# Tuning an antibody against a cyclin-dependent kinases regulatory subunit

The target, a cyclin-dependent kinases regulatory subunit: MSQIQYSEKYFDDVYEYRHVKLPPEIAKLLPKNRLLTENEWRALGVQQSRGWVHYAIHRPEPHIMLFRRQLSSQQINQQHQTLGHAQQVQAAPSQPVN

The starting antibody Fv: VH: DVQLQESGPSLVKPSQTLSLTCSVTGDSVTSDDWSWIRKFPGNRLEYMGYVDESGGTSYNPSLKSRISITRDTSKNQYYLDLNSVTTEDTATYYCANGSLKYWGQGTLVTVSA VL: DIVLTQSPATLSVTPGNSVSLSCRASQSVSIVLHWYQQKSHESPRLLIKAIGLKESGIPSRFSGSGSGTDFTLSINSVETEDFGMYFCQQSLTDNSTFGGGTKLEIK

Predicted complex (target, then binder):
């Protein structure tokens, strides 16, 4: 499969998170051992709204990019009502969450 | 499939405002960044700026005092306004999405008395 | 502003031969360097993004390479439909810039 794959979102009290899995032909262009800026990961073809930050590198599988974005006030309010049934994390993940 | 179409006047007088519309089909103007690019006589391309999915903008510094990019989400359109034009603004104007993968056909705008 | 300098300005080639088009940046643009083709009376067409990632439907004879400040678009066995203008573009910054273009024409 040569398409970029986007995970479902997961949450803590401050951020929403997702991981993005790059196919091999794109992953080979990934700069080694550093976090990418928004313009850099958009250039690789990652399509997501603004505000997502590449915040950590998953060393065993560097082709899986870890993203987070700060929750809005509206999302925080929704989170208190609905995320009791959705996946929640206690601290920023250092590996993909499924 | 995403399609973009420019519309607006082909002739504008100096000192007036050049106003163009880009109509988007196949995607929402709230789902991407939307750009304006122009091509001068002599094949020079200039990136003019974009409006993002939340309505924020970024403009080419050379144009920042004269340019405005706005959108109307109910019409699925976005707009270019370029104030105080001169003959040096004569160009073919293109709308495009943020990655510059999808382009309109372009519209030639001539600025002359 | 990041200046992109394309060379040569004009490149004359007999169909069937191979060519390389150069794009040099005034400072590093990381991987954020793209190539466009523009034929007469047409809109630009994105060929290659991020140095070497071909867009869907782009013929295999096109390839991109380079790093940092020096980039190359290669066309193996040029075909008649390939004649036209070629532009490089950086979008590392929000103030994106284009190169001055290379005109590929029949020899």

The site on the target combines helical residues (E25, I26, L29, N39, E40, A43, L44) with loop residues (P31, R34, L36, G45, Q48, S49, R50). At the start, the antibody's VL loops face the helical portion, while its VH loops gather around target R50.

Antibody residues are marked VH or VL and numbered sequentially along each chain. All structures and changes in binding described here are computed predictions, not measurements. Each variant is made from, and compared with, the best design so far, called the parent sequence.

## 1. VH E53N + VL H34F + VL L53Y

Q: Is predicted binding impaired by VH E53N + VL H34F + VL L53Y?

A: No, it's roughly preserved, and the parent sequence stays. VH N53 still meets target S49 but loses the hydrogen bond to the target R50 backbone. VL F34 keeps target A43, VL Y53 trades target L29 for E25, and VL I31 gains target E40. Gains and losses may cancel.

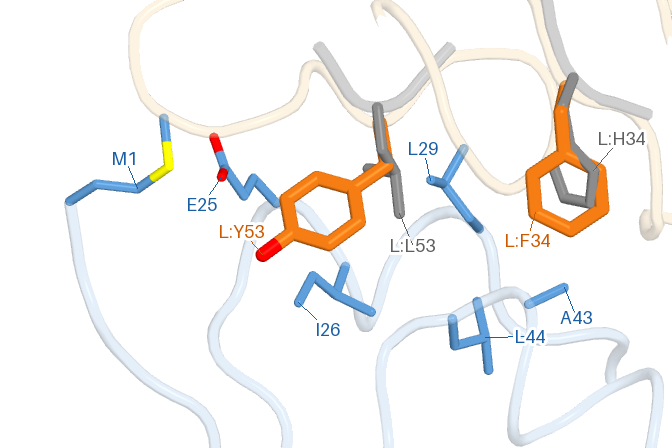
VL L53Y and VL H34F, with old side chains gray, new ones orange, and target residues including E25, I26, L29, A43 and L44 blue. These views use one predicted model apiece and draw its polar contacts as dashes; the text goes by what most predictions agree on, which may be fewer bonds.

## 2. VL L53S

Q: How would VL L53S change the interaction with the target?

A: It is predicted to weaken it, so leucine stays. VL L53 lies against a hydrophobic patch of target I26, L29 and L44, which a short, polar serine probably covers poorly. The variant has no reliable bound model to confirm this.

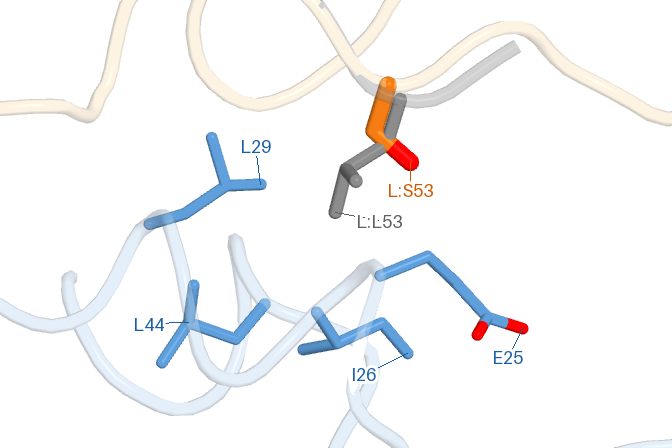
VL L53S beside target E25, I26, L29 and L44.

## 3. VL S30G

Q: Does VL S30G sacrifice binding strength?

A: Yes, predicted strength falls sharply, and the mutation is dropped. VL S30 hydrogen-bonds to target R34 and E40. Glycine removes the hydroxyl and may loosen the loop, though how this variant would sit is uncertain.

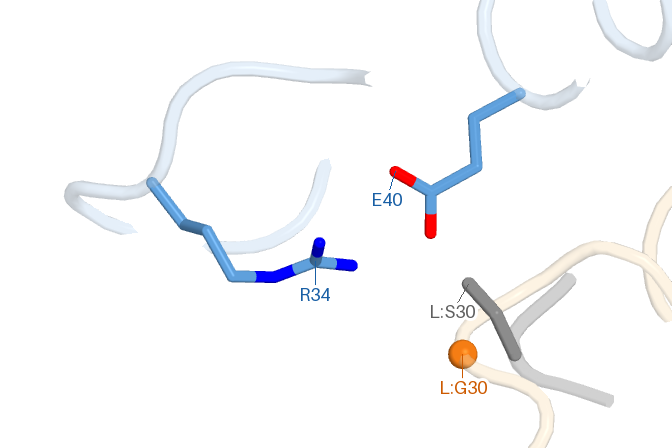
VL S30G beside target R34 and E40.

## 4. VL I31F

Q: Is binding impaired by VL I31F?

A: Not at all; it's predicted to be enhanced, and this becomes the parent sequence. Isoleucine touches target P31 and L44, whereas phenylalanine rests against L36, E40 and L44. The broad ring plausibly covers this largely nonpolar surface better.

Nearby contacts shift too. VL D94 gains a hydrogen bond to target N39 as the VL S91 backbone loses its own, while VL A50 eases away from target A43 and VL L53 from target L44.

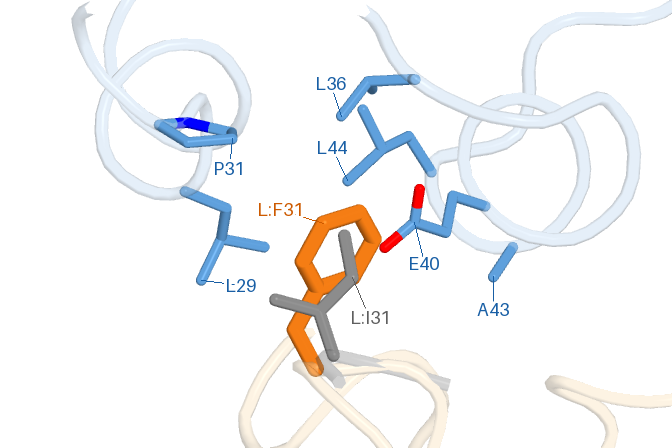
VL I31F among target P31, L36, E40 and L44.

## 5. VL L53A

Q: How would VL L53A change the interaction with the target?

A: It would be expected to weaken it, so the parent sequence stands. Leucine contacts target I26 and L29, but alanine only grazes L29, and a new contact between VL F31 and target P31 does not compensate. Together with the serine result, this suggests that the patch needs a side chain with reach.

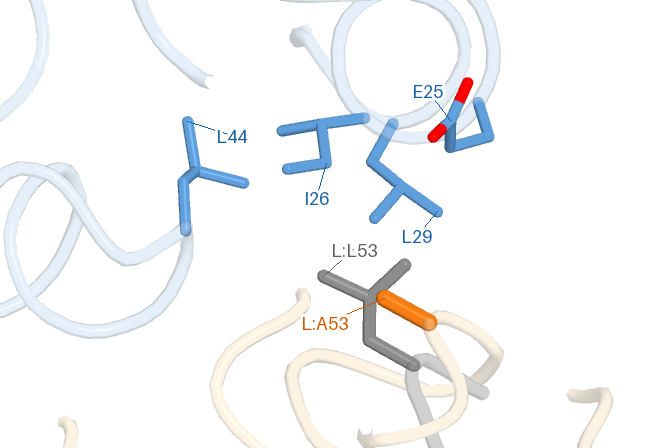
VL L53A beside target E25, I26, L29 and L44.

## 6. VL S30L

Q: Does VL S30L sacrifice binding strength?

A: Yes, the predicted loss is large, and serine stays. Leucine's side chain cannot replace the hydrogen bonds to target R34 and E40. No dependable complex emerges, but the cost of both shrinking and enlarging this residue points to a need for a small polar group.

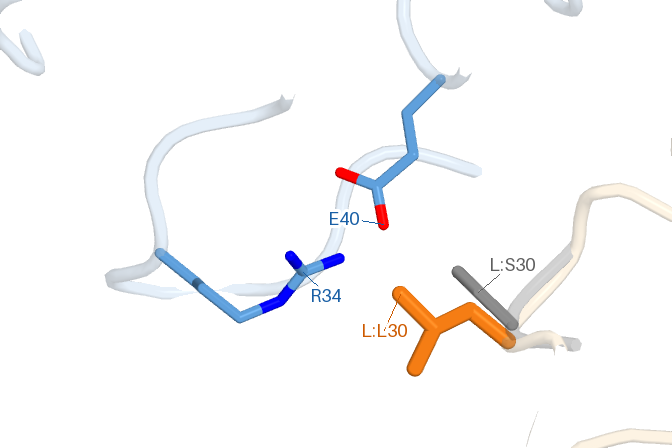
VL S30L beside target R34 and E40.

## 7. VL V32I

Q: Is predicted binding impaired by VL V32I?

A: Yes, severely, so valine stays. VL V32 sits against target E40 and A43. Isoleucine is only a carbon larger, which suggests there is little spare room against this helix, although the variant's placement is too uncertain to show a clash.

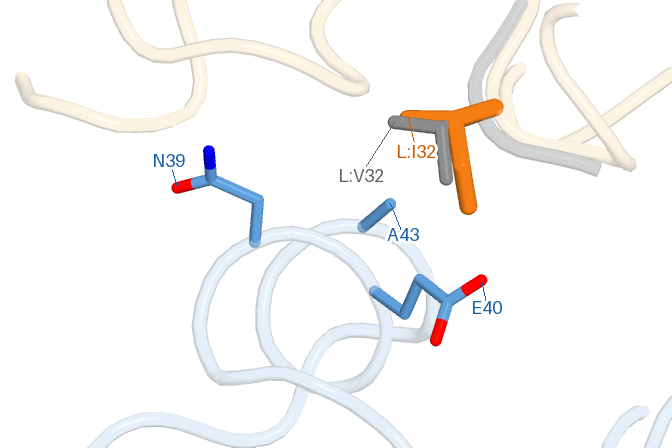
VL V32I beside target N39, E40 and A43.

## 8. VH D33N

Q: How would VH D33N change the interaction with the target?

A: It would weaken it, by prediction, and is not kept. VH D33 forms a salt bridge with target R50, while the similarly sized but neutral asparagine makes no lasting contact. VH Y50 also stops resting against that arginine. The negative charge appears to matter, perhaps by holding the arginine in place.

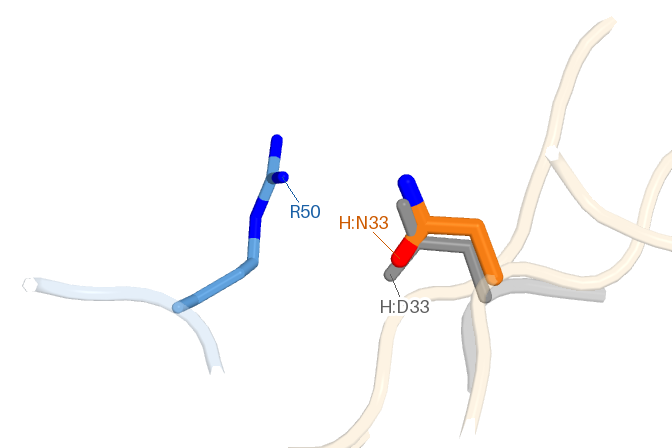
VH D33N beside target R50.

## 9. VL F31N

Q: Does VL F31N sacrifice binding strength?

A: Yes, computed strength drops steeply, and phenylalanine stays. The bound arrangement is unresolved, but a small polar amide is probably a poor substitute for a ring spanning target L36, E40 and L44.

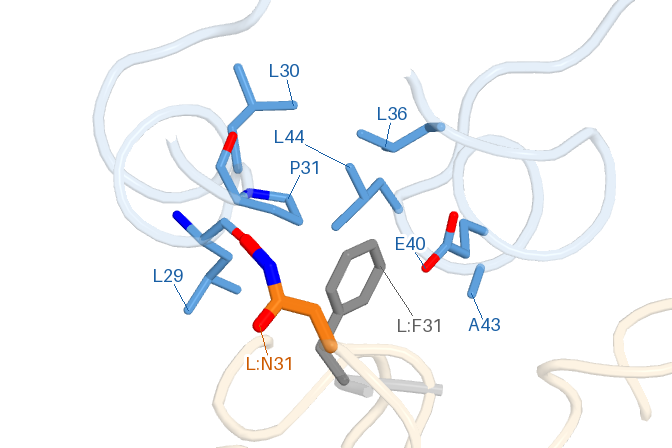
VL F31N among target P31, L36, E40 and L44.

## 10. VH D33S + VH E53D + VL L92G

Q: Is predicted binding impaired by VH D33S + VH E53D + VL L92G?

A: Yes, greatly, and none is kept. The mutations remove the charge paired with target R50, shorten the acid that reaches its backbone, and delete the leucine side chain lying against target E40. With no trustworthy model of the complex, any or all could be responsible.

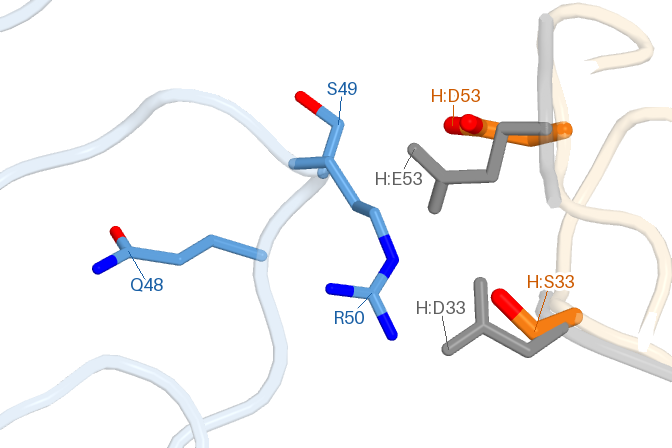
VH E53D and VH D33S laid onto the parent sequence's pose, near target Q48, S49 and R50.

## 11. VH E53I

Q: How would VH E53I change the interaction with the target?

A: It is predicted to weaken it, so glutamate stays. VH E53 contacts target S49 and hydrogen-bonds to the R50 backbone, whereas isoleucine merely brushes R50. Asparagine in variant 1 also loses that bond, yet keeps target S49 with no net cost. Polarity or the S49 contact may therefore matter, though that variant's other mutations blur the comparison.

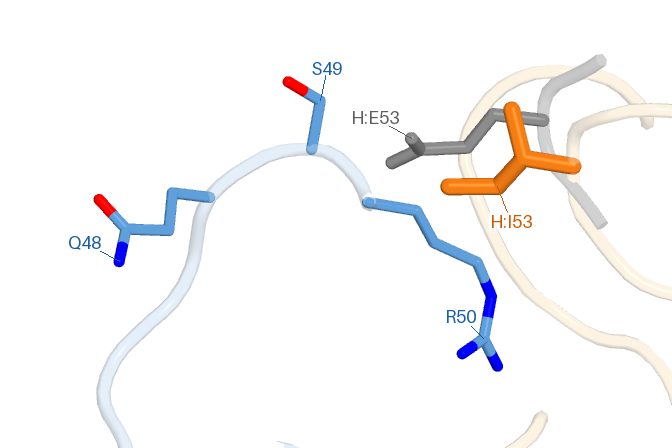
VH E53I beside target Q48, S49 and R50.

## 12. VL G52S

Q: Does VL G52S sacrifice binding strength?

A: No, predicted strength improves, and the mutation joins the parent sequence. Glycine makes no persistent target contact, and serine only skims target L29. So light a touch hardly explains the gain; serine might instead steady the loop that carries VL L53.

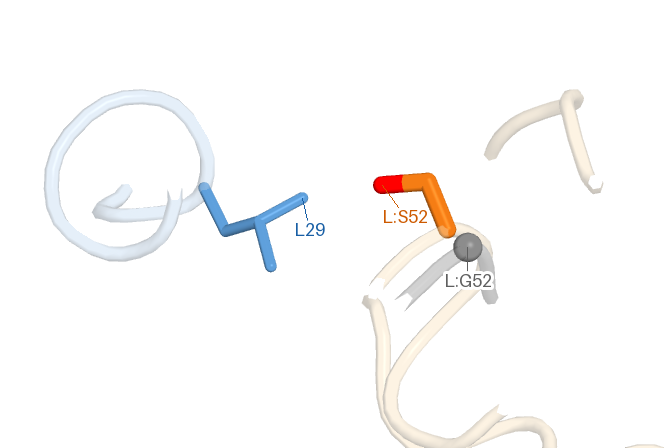
VL G52S beside target L29.

## 13. VL S30T + VL V32T + VL L92Y

Q: Is binding impaired by VL S30T + VL V32T + VL L92Y?

A: Not at all; modelled binding is enhanced, and all three enter the parent sequence. VL T30 keeps the hydrogen bond to target E40 and nestles against it, but loses the bond to target R34. VL T32 still meets target E40 and A43. VL Y92 retains the backbone hydrogen bond to target N39 while giving up contact with E40. Elsewhere, VH D52 loses its salt bridge with target R50.

Threonine preserves a hydroxyl at VL 30 and a valine-like size at VL 32, which may be why it fits. Still, the contacts do not readily explain the gain, and no single mutation can take the credit.

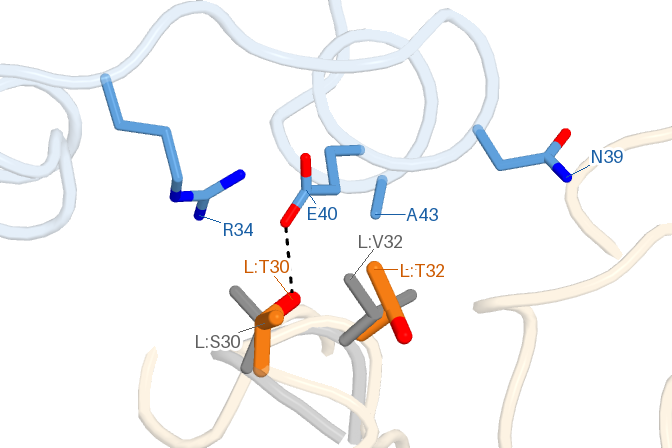
VL V32T and VL S30T beside target R34, N39, E40 and A43.

## 14. VH Y50G + VL A50F + VL S52A

Q: How would VH Y50G + VL A50F + VL S52A change the interaction with the target?

A: It would be expected to weaken it greatly, so the parent sequence stands. Glycine removes the tyrosine that lies against target R50 and hydrogen-bonds to it. Phenylalanine may crowd target L29, A43 and L44, which VL A50 just reaches, and VL 52 loses its hydroxyl. The variant cannot be placed reliably, and these effects cannot be separated.

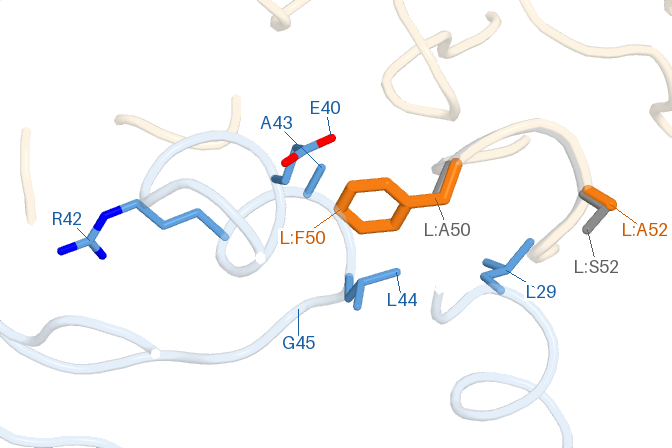
VL A50F and VL S52A laid onto the parent sequence's pose, near target L29, A43 and L44.

## 15. VL V29I

Q: Does VL V29I sacrifice binding strength?

A: No, predicted strength is about the same, and the parent sequence stays. Neither residue makes a sustained target contact. The same substitution is very costly at VL 32, probably because that position lies directly against the target.

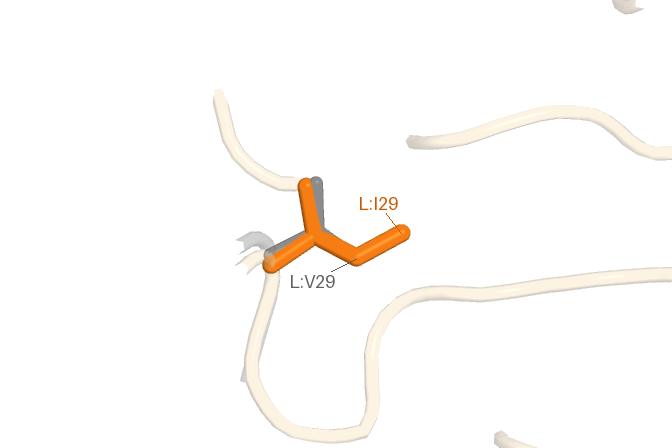
VL V29I, with no target residue close enough to draw.

## 16. VH V29I

Q: Is predicted binding impaired by VH V29I?

A: No, it's essentially preserved, and the mutation is not adopted. This position has no stable contact with the target before or after, so the antibody seems to absorb the extra carbon without disturbing the interface.

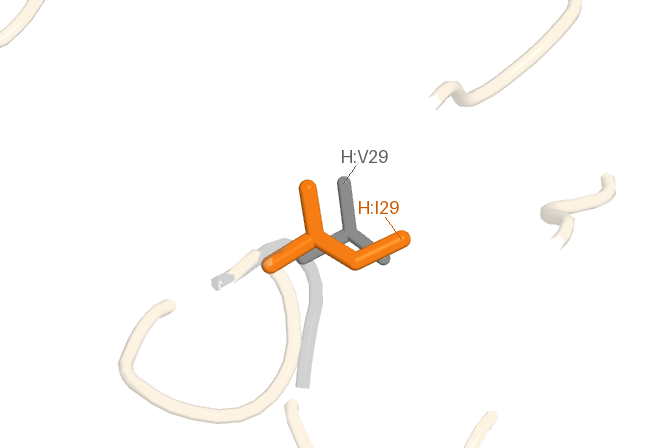
VH V29I, with no target residue near enough to show.

## 17. VL H34S + VL S91H + VL Y92H

Q: How would VL H34S + VL S91H + VL Y92H change the interaction with the target?

A: It is predicted to weaken it severely, and none is kept. In the parent sequence, VL H34 leans on target A43, VL S91 grazes target N39 and A43, and the VL Y92 backbone bonds to N39. Redistributing bulk here may spoil the fit against the helix, but no credible complex shows which mutation matters.

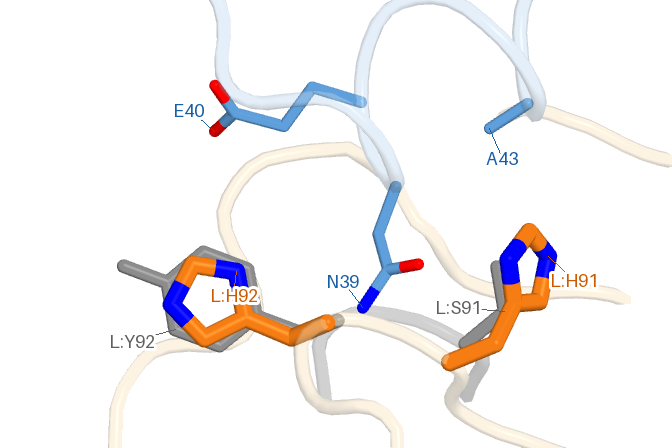
VL Y92H and VL S91H beside target N39, E40 and A43.

## 18. VH Y50I + VL F31L + VL D94T

Q: Does VH Y50I + VL F31L + VL D94T sacrifice binding strength?

A: Yes, the computed loss is large, and the parent sequence is retained. The variant gives up the tyrosine at target R50, the ring over target L36, E40 and L44, and the carboxylate near target N39. Each loss could contribute, but the new contacts remain uncertain.

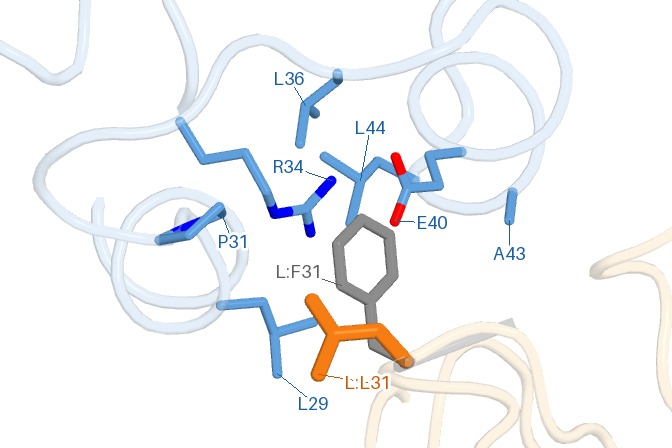
VL F31L laid onto the parent sequence's pose, near target P31, L36, E40 and L44.

## What this target wants from a binder

The best design is variant 13, which is predicted to bind far better than the start. It carries VL S30T + VL I31F + VL V32T + VL G52S + VL L92Y, with VH unchanged.

Its sequence: VH: DVQLQESGPSLVKPSQTLSLTCSVTGDSVTSDDWSWIRKFPGNRLEYMGYVDESGGTSYNPSLKSRISITRDTSKNQYYLDLNSVTTEDTATYYCANGSLKYWGQGTLVTVSA VL: DIVLTQSPATLSVTPGNSVSLSCRASQSVTFTLHWYQQKSHESPRLLIKAISLKESGIPSRFSGSGSGTDFTLSINSVETEDFGMYFCQQSYTDNSTFGGGTKLEIK

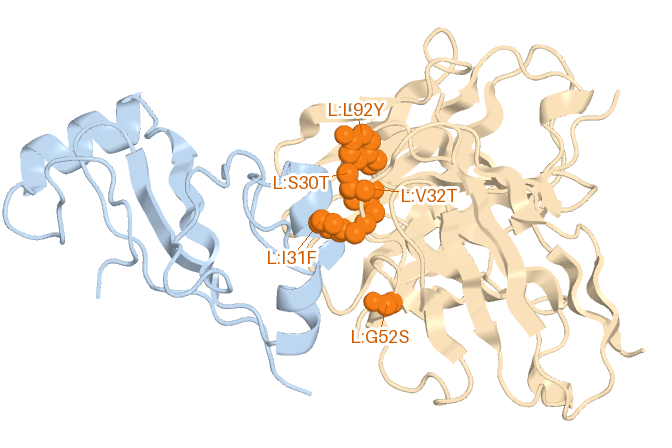
The whole final complex, with the target pale blue, the antibody pale orange, and side chains that differ from the start as orange spheres.

Over the target's hydrophobic surface, the predictions favor phenylalanine at VL 31, covering target L36 and L44, and a substantial side chain such as leucine at VL 53, reaching target I26 and L29. Next door, at VL 52, they prefer serine to glycine.

Around target E40 and A43, they favor a small hydroxyl-bearing residue at VL 30 and a valine-sized one at VL 32. Target N39 takes hydrogen bonds from VL D94 and the VL 92 backbone. The threonines at VL 30 and 32 and the tyrosine at VL 92 are supported only as a set.

At target R50, they favor a negative charge at VH 33 and a polar residue such as glutamate at VH 53. VH Y50 also looks worth keeping, although it is replaced only alongside other mutations.

The predictions argue against glycine or leucine at VL 30, a small polar residue at VL 31, extra bulk at VL 32, a short side chain at VL 53, and loss of the charge at VH 33.